The binder, an antibody Fv, covered a mixed surface on an Imm33 domain-containing protein from Actinomycetes, where nonpolar strand residues lay beside short helical stretches and acidic loops. All structures and binding effects described here were predicted by computation, and none was measured.

Target sequence (possibly one domain of the protein): MTDEDWPLLRKRVFVSRRSHEQGLRPGYVYREHPDDDRDSGWRALVGDETDREVDDPTNVLLQDLGFLLGRWPELRPVLETDPLNGSWAWDQRTGRYSRLPAE

Starting design: VH: EVQLVESGGGLVKPGGSLRLSCAASGFTVGDYFMHWVRQAPGKGLEWVSSIGTSAIFIYYADSVKGRFTISRDNSGNSLFLQMNSLRVEDTAVYYCARLAWRLRRNRDGPPKDNWGQGTLVTVSS VL: QSVLTQTPSASGTPGQRVTISCSGSRSDDNIRRVYWFQQFPGAAPQLLIYRADERPSGVPARFSGSKSDTSASLAISGLRSEDEAHYYCAAYDHFLMRVVFGGGTKVTVL

Here is the predicted structure of the unmutated complex.
């Protein structure tokens, strides 16, 4: 499936400012209910954020999901799975994202 | 044990200036997204300004941009609002607040929510 | 424009259920992540509900939040005279990088 054929990629994702500006891989990626039709519901954090960092909204940006996938193509299998309330972590040992246990 | 205490309010003529201070205790002010919120007599809450955990992220409401300056002094654990070119419409109680705008569900409990008692600014000719 | 629209007032007798609404006009209003604050006369606001439907420990269970695609609601069941206050919805607008407050709802206990 090309990016032109995948409507999800034109939707928005909240992504860590550190990922966007410093190139740090999103190490923790999860999906929640979308805010509206333009929101993919996906959120991409570095994964080492303190509680203080997650409580400051200037630490995240809105981006097109397609730009995120273009930078980190290992996210494709995650995005294709598409379950609400799922979360995934980057596993450096395997070079892929692994689904985290619920709760 | 968390406390925010505003000071510096008072009566001032239009065109004048005031500097509001907010002294924090029980937490380090530089670690949190901090806000000034005001409330005109008999009216609702109006956001004024915010400063991020990185002090380069500073934001203002359109009604105060260019006239008000938010700042922070981490050594004194204090937040400030410099208000210049004051107008009658700026008359309000000004609150200093720690407000967390949580993007992610957090298992560690609710977001931080701390407000001072407010300081009254009256702009009158 | 800060556009979170609240019903301006609501009232009930003790024991009744009162519902307050908050609606946004744009997707950037983040209606599914609104916060609710309670403000007693002469006091600063206090957090009551966050992310539309999550209740901090210490907030009585008779306060509940709910959400839809276009609106959020705060419900007070078993209304008590001590619930007489102003209630504000609020959200962070990530497009404009600013906080938005609703106009407030005065709840009166008859």
């Amino acid at each position: 499936m090309t990016d032109e054929d995948w409507p999800l990629l034109r939707k928005r994702v909240f992504v860590s400012r550190r990922s966007h500006e410093q190139g740090l891989r999103p190490g923790y990626v999860y999906r929640e209910h979308p805010d509206d039709d333009r929101d993919s519901g996906w959120r991409a954090l570095v994964g080492d954020e303190t509680d203080r960092e997650v409580d400051d909204p200037t630490n995240v940006l809105l981006q097109d999901l397609g730009f995120l996938l273009g930078r980190w193509p290992e996210l494709r299998p995650v995005l294709e799975t598409d379950p609400l309330n799922g979360s995934w972590a980057w596993d450096q040992r395997t070079g892929r994202y692994s689904r985290l246990p619920a709760e | 044990e968390v406390q925010l205490v505003e000071s510096g309010g008072g009566l001032v003529k239009p065109g004048g200036s005031l500097r509001l201070s907010c002294a924090a205790s029980g937490f380090t002010v530089g670690d949190y997204f901090m806000h000034w919120v005001r409330q005109a007599p008999g009216k609702g809450l109006e956001w004024v300004s915010s400063i991020g955990t990185s002090a380069i992220f500073i934001y203002y409401a359109d009604s105060v941009k260019g006239r008000f300056t938010i700042s922070r002094d981490n050594s004194g654990n204090s937040l400030f609002l410099q208000m210049n070119s004051l107008r009658v419409e700026d008359t309000a109680v000004y609150y200093c607040a720690r407000l967390a705008w949580r993007l992610r569900r957090n298992r560690d409990g609710p977001p931080k929510d701390n407000w001072g008692q407010g300081t009254l600014v009256t702009v009158s000719s | 424009q800060s556009v979170l629209t609240q019903t301006p007032s609501a009232s009930g007798t003790p024991g009744q259920r009162v519902t307050i609404s908050c609606s946004g006009s744009r997707s950037d209003d983040n209606i599914r992540r609104v916060y609710w604050f309670q403000q007693f006369p002469g006091a600063a606001p206090q957090l009551l509900i966050y992310r539309a439907d999550e209740r901090p420990s210490g907030v009585p269970a008779r306060f509940s939040g709910s959400k839809s695609d276009t609106s959020a609601s705060l419900a007070i069941s078993g209304l008590r005279s001590e619930d007489e206050a102003h209630y504000y919805c609020a959200a962070y607008d990530h497009f404009l990088m600013r906080v938005v407050f609703g106009g407030g709802t005065k709840v009166t206990v008859l």

H: and L: mark the binder's heavy and light chains, and residues without a prefix belong to the target. Numbering is sequential along each chain rather than by an antibody scheme. Each mutant was made from, and compared with, the best design so far.

## Mutant 1: H:R104Y

H:R104, in CDR-H3, rested against Y30. With tyrosine in its place, the predicted call was no real difference, and the swap was not kept.

The tyrosine hydrogen-bonded to the S16 backbone and packed against Y30, R43, L45, V54 and V60, while neighbouring H:R105 gained contact with Y30. The added contacts did not explain the unchanged result.

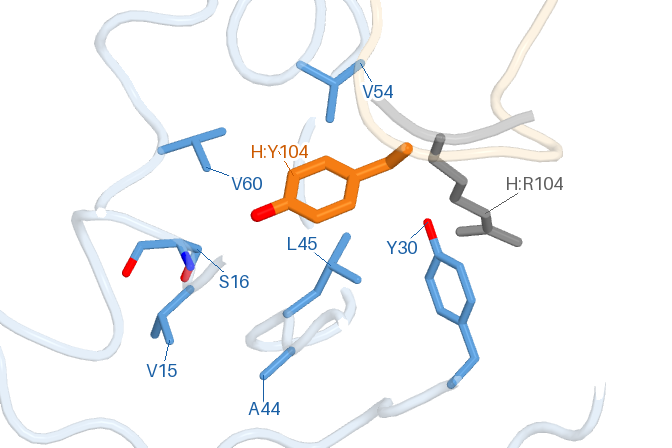
H:R104Y near S16, Y30, L45, V54 and V60, with the old side chain gray, the new one orange and target residues blue. In every panel, a dashed line is a polar contact in that particular model; the discussion ignores those that don't recur across predictions.

## Mutant 2: H:W101F

H:W101, also in CDR-H3, lay against P57 and made a backbone-to-backbone hydrogen bond with D55. With phenylalanine there, the starting design was predicted to remain by far the better binder.

The mutant could not be placed reliably on the target. Proline rings stack well on aromatic faces, and the smaller ring may have covered P57 or supported the loop less well than the indole.

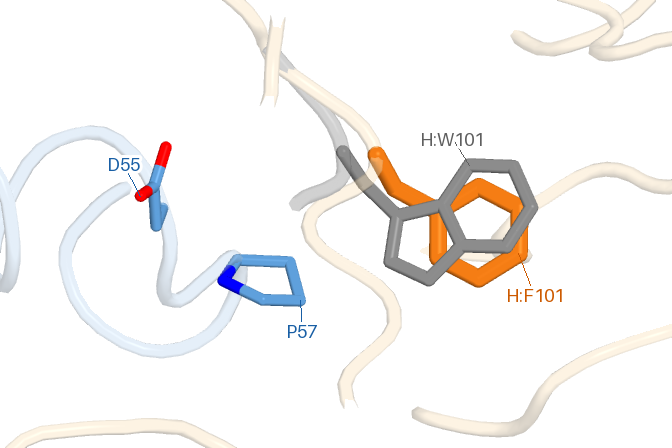
H:W101F with D55 and P57.

## Mutant 3: H/L interface residue L:Y92N

L:Y92, in CDR-L3, touched P57 as well. On its replacement by asparagine, predicted binding moved steeply downward, and the tyrosine stayed.

No dependable binding arrangement emerged. A short polar amide offers little surface to a proline, so the swap probably removed part of the aromatic lining around P57.

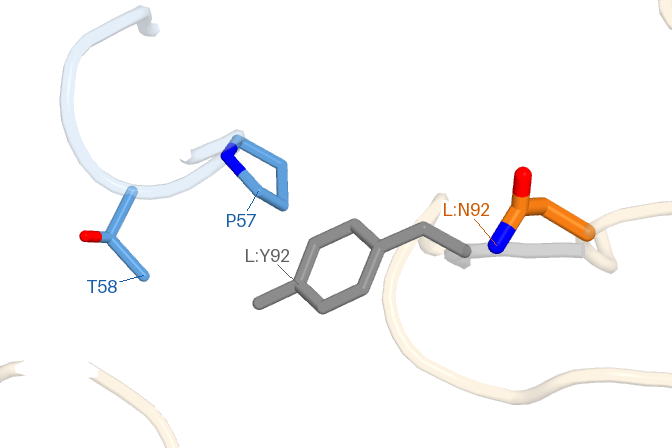
L:Y92N with P57 and T58.

## Mutant 4: H:Y32P

H:Y32, in CDR-H1, packed against R52, next to the salt bridge between H:D31 and that arginine. Compared with the starting design, the proline mutant was predicted to bind more weakly and was set aside.

Its position on the target was uncertain. Proline lacks a ring broad enough to lie along an arginine and also restricts the backbone, and either could have unsettled this loop.

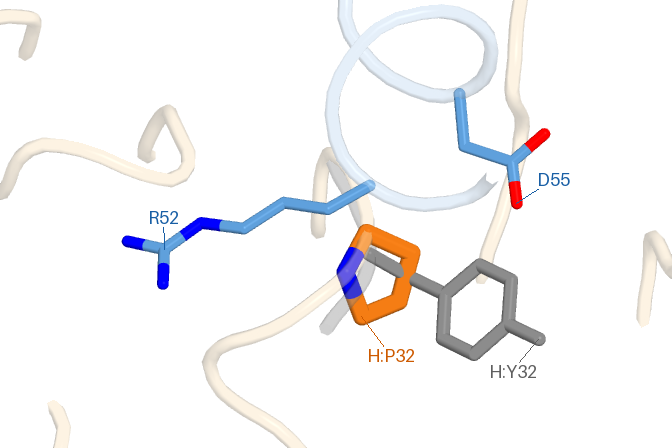
H:Y32P with R52 and D55.

## Mutant 5: L:S27P

L:S27, in CDR-L1, only grazed D36. With proline there, affinity was expected to hold roughly steady, and the swap was not adopted.

The proline made no lasting contact with the target. This peripheral position apparently contributed little and could accept a stiffer backbone.

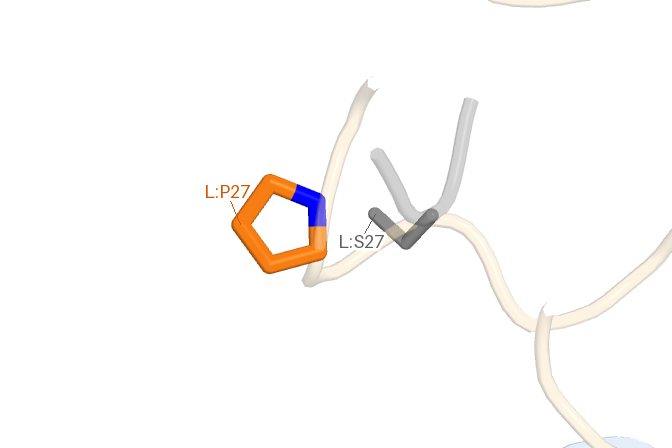
L:S27P, with the old binder laid onto the new pose and no target residue close enough to draw.

## Mutant 6: H:R104W

H:R104, which lay against Y30, was next exchanged for tryptophan. The computed verdict was about even, so arginine remained.

The indole reached F14, V15, S16, R43, A44, L45, V54 and V60. H:R105 gained hydrogen bonds to Y28 and Y30, and H:L103 met P57, but L:H94 lost F14. As with tyrosine, the site accommodated a large ring without rewarding it, perhaps because giving up a positive charge near an acidic surface offset the packing.

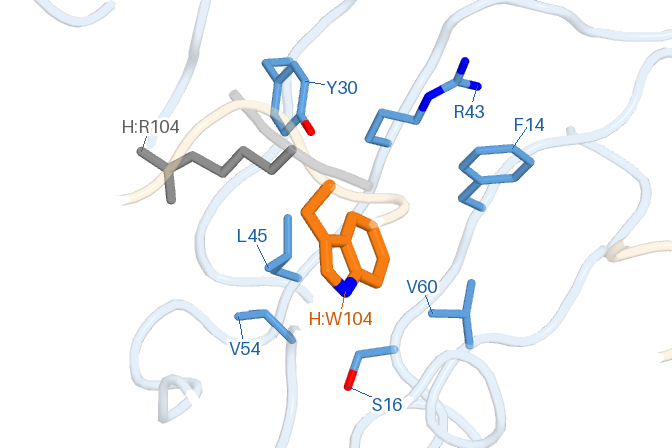
H:R104W with F14, S16, Y30, R43, L45, V54 and V60.

## Mutant 7: H:Y59D

H:Y59, in CDR-H2, leaned on T58. The aspartate mutant was predicted to roughly match the starting design and was not carried forward.

The aspartate had no stable target contact, and H:F57 lost its contact with R17. Both contacts seemed dispensable, possibly because other binder residues still covered T58.

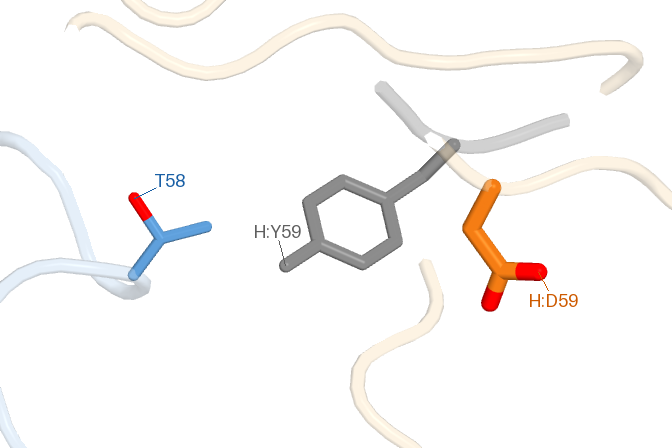
H:Y59D with T58.

## Mutant 8: H:N106G/H:R107N/L:N30Y

In CDR-H3, H:N106 brushed D51 and H:R107 had no consistent target contact, nor did L:N30 in CDR-L1. Together, the three swaps sent predicted binding upward, and this mutant became the best design so far.

H:N107 formed a hydrogen bond to D51 through its backbone, H:G106 still only brushed D51, and L:Y30 made no persistent contact. Glycine permits backbone angles that most residues disfavor and may have let the loop settle toward D51, but this mutant could not separate the three effects.

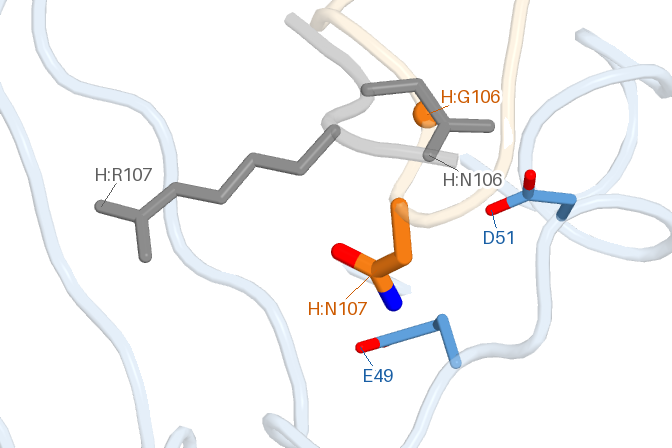
H:R107N and H:N106G with E49 and D51, the old binder laid onto the new pose.

## Mutant 9: H:Y32G/H:F33I/H:L103N

H:Y32 packed against R52, H:F33 against D56, P57 and T58, and H:L103 against F14. Relative to mutant 8, the triple mutant was predicted to bind far more weakly and was dropped.

It had no convincing placement on the target. Two aromatic rings were removed and a nonpolar contact was made polar, which plausibly stripped too much packing, although no single swap could be blamed.

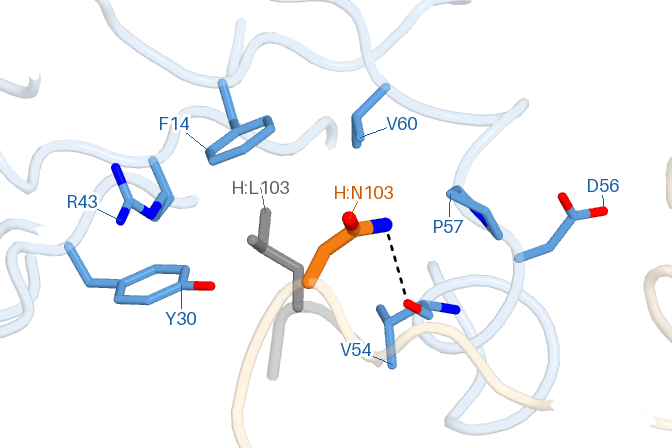
H:L103N with F14, Y30, V54, P57 and V60.

## Mutant 10: H:L103I/H:P111K/L:D28G

H:L103 rested on F14, while H:P111 and L:D28 lay just within reach of D55 and R38, respectively. With all three swaps, expected affinity fell sharply, and mutant 8 was retained.

H:I103 packed against V54, P57 and V60 instead of F14 and made a backbone-to-backbone hydrogen bond with V54. H:K111 skimmed D51 and D55, L:G28 skimmed D36, and L:R33 gained packing against D35. Losing the F14 contact, or the proline's restraint on CDR-H3, may have been costly, but neither was tested alone.

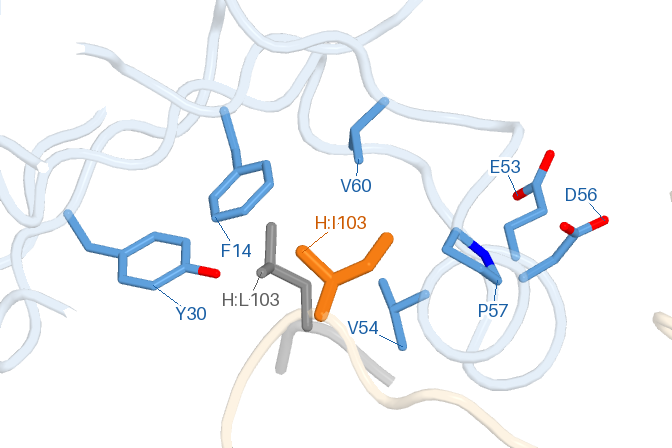
H:L103I with F14, Y30, V54, P57 and V60.

## Mutant 11: H:W101F

This swap was repeated in mutant 8, where H:W101 still lay against P57. The predicted call was much worse, and tryptophan was kept.

The phenylalanine held no steady contact with the target. The same result in two backgrounds suggested that this position needed the size or shape of the indole, beyond aromatic character alone.

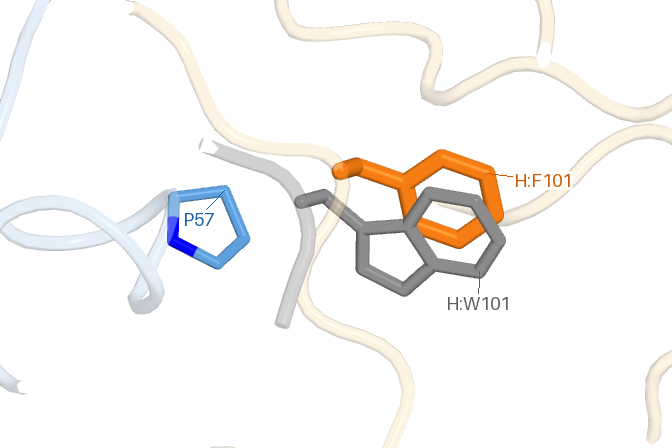
H:W101F with P57.

## Mutant 12: L:R32F

L:R32, in CDR-L1, packed against the target's H33 and hydrogen-bonded to it. With phenylalanine there, mutant 8 was predicted to be probably the better binder, and it stayed in place.

The ring lay against F14, D35 and D39. Elsewhere, H:W101 gained D56 and H:L103 gained L45, while H:F33 lost D56. If the decline was real, it may have come from trading a positive hydrogen-bond donor for a nonpolar ring beside an acidic loop.

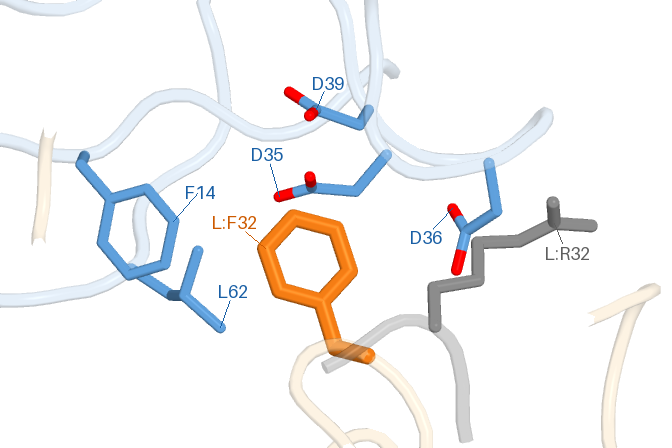
L:R32F with F14, D35, D36, D39 and L62, the old binder laid onto the new pose.

## Mutant 13: H:N107R

H:N107, whose backbone hydrogen-bonded to D51, was returned to the original arginine. The direction of predicted binding was upward, and this mutant became the best design so far.

The backbone bond persisted, so it did not require asparagine. Arginine formed no salt bridge, but its charge may have suited the acidic stretch around D51. The earlier gain in mutant 8 therefore probably came from H:N106G, L:N30Y or both.

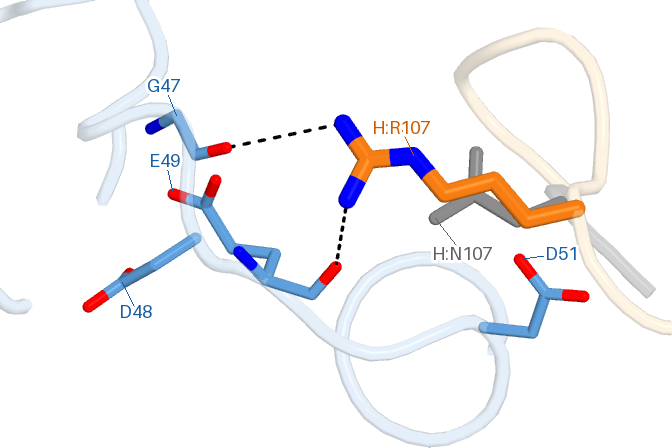
H:N107R with G47, D48, E49 and D51.

## Mutant 14: L:H94Y

L:H94, in CDR-L3, touched F14 and P57. Against mutant 13, the tyrosine mutant was predicted to bind more tightly, and it was carried forward.

Tyrosine kept both contacts and extended to V60 and L62. Its larger ring probably covered this nonpolar patch more completely than the smaller, more polar imidazole.

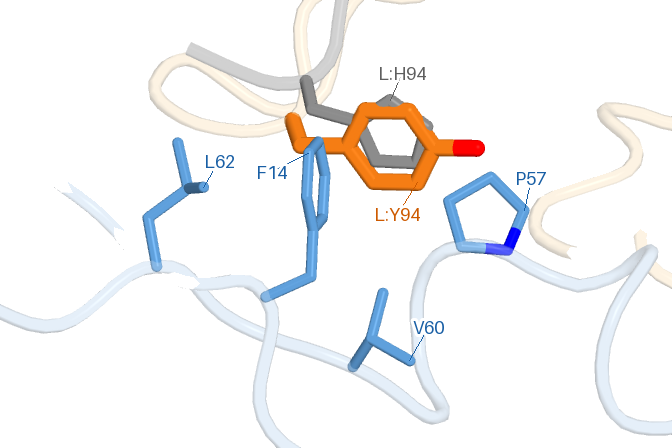
L:H94Y with F14, P57, V60 and L62.

## Mutant 15: H:L99R/H:P111R/L:Y92L

H:L99 and H:P111 each grazed D55, and L:Y92 packed against P57. With the three swaps, modelled affinity dropped far below that of mutant 14, and they were discarded.

Neither arginine engaged the target steadily, although L:L92 still touched P57. The binder shifted, losing the H:A100 and H:W101 contacts with D55 and the hydrogen bond from H:R104 to the E49 backbone. L:K67 gained a hydrogen bond to the D35 backbone, while L:D69 came near the like-charged D37. Long, charged side chains at the base of CDR-H3 may have distorted the loop, though the leucine could also have contributed.

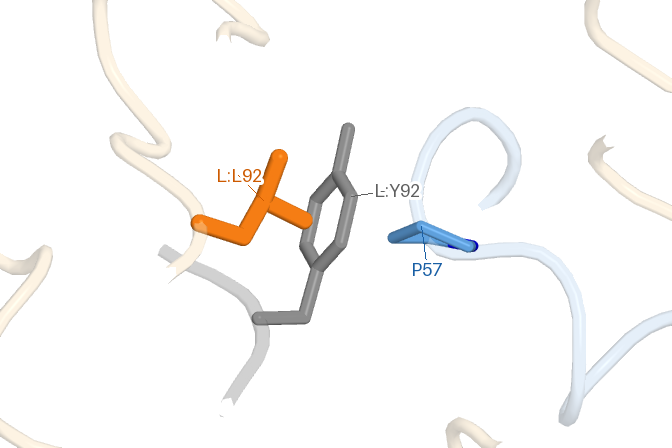
L:Y92L with P57.

## Mutant 16: H:L103I/L:D29A/L:Y92L

H:L103 packed against F14 and V60 and shared a backbone hydrogen bond with V54, L:D29 lightly touched D36, and L:Y92 lay against P57. The predicted call was worse, and the swaps were not kept.

H:I103 and L:L92 preserved those contacts, L:A29 brushed D36 and R38, and H:T53 gained a hydrogen bond to D56. The contacts did not account for the decline. H:L103I and L:Y92L had each appeared in another mutant predicted to bind more weakly, but neither was isolated.

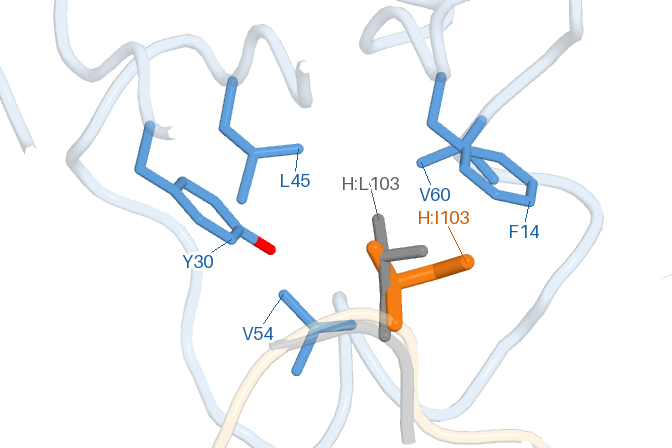
H:L103I with F14, Y30, L45, V54 and V60.

## Final design and target preferences

Mutant 14 was the best design overall. It differed from the start by H:N106G/L:N30Y/L:H94Y and was predicted to bind far better, with a confidently modelled interface.

Final sequence: VH: EVQLVESGGGLVKPGGSLRLSCAASGFTVGDYFMHWVRQAPGKGLEWVSSIGTSAIFIYYADSVKGRFTISRDNSGNSLFLQMNSLRVEDTAVYYCARLAWRLRRGRDGPPKDNWGQGTLVTVSS VL: QSVLTQTPSASGTPGQRVTISCSGSRSDDYIRRVYWFQQFPGAAPQLLIYRADERPSGVPARFSGSKSDTSASLAISGLRSEDEAHYYCAAYDYFLMRVVFGGGTKVTVL

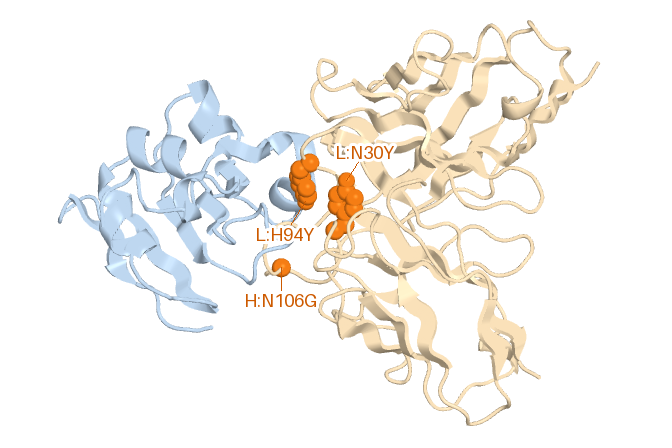
The whole final complex, with the target pale blue, the binder pale orange and side chains that differ from the start as orange spheres.

The predictions favored large aromatic side chains around P57 and the adjoining patch of F14, V60 and L62: tryptophan at H:101 and tyrosine at L:92 and L:94. H:F33 and H:L103 completed this packing, though they were changed only in combination. At R52, the favored arrangement kept H:Y32 beside the H:D31 salt bridge.

Along the acidic rim, the predictions favored arginine at H:107 and probably at L:32. In the final model, H:R102 and H:R104 paired with D51, H:R102 also with D55, L:R33 with E32 and D35, and L:R51 with E32. CDR-H3 added backbone hydrogen bonds to D51, V54 and D55, with glycine at H:106 possibly helping.

Larger rings at H:104 brought contacts without a predicted gain, and H:59 and L:27 tolerated the swaps tried. The predictions argued against shrinking the rings at H:101 or L:92, placing proline at H:32, and combinations that put charged residues at H:99 or H:111 or replaced H:L103.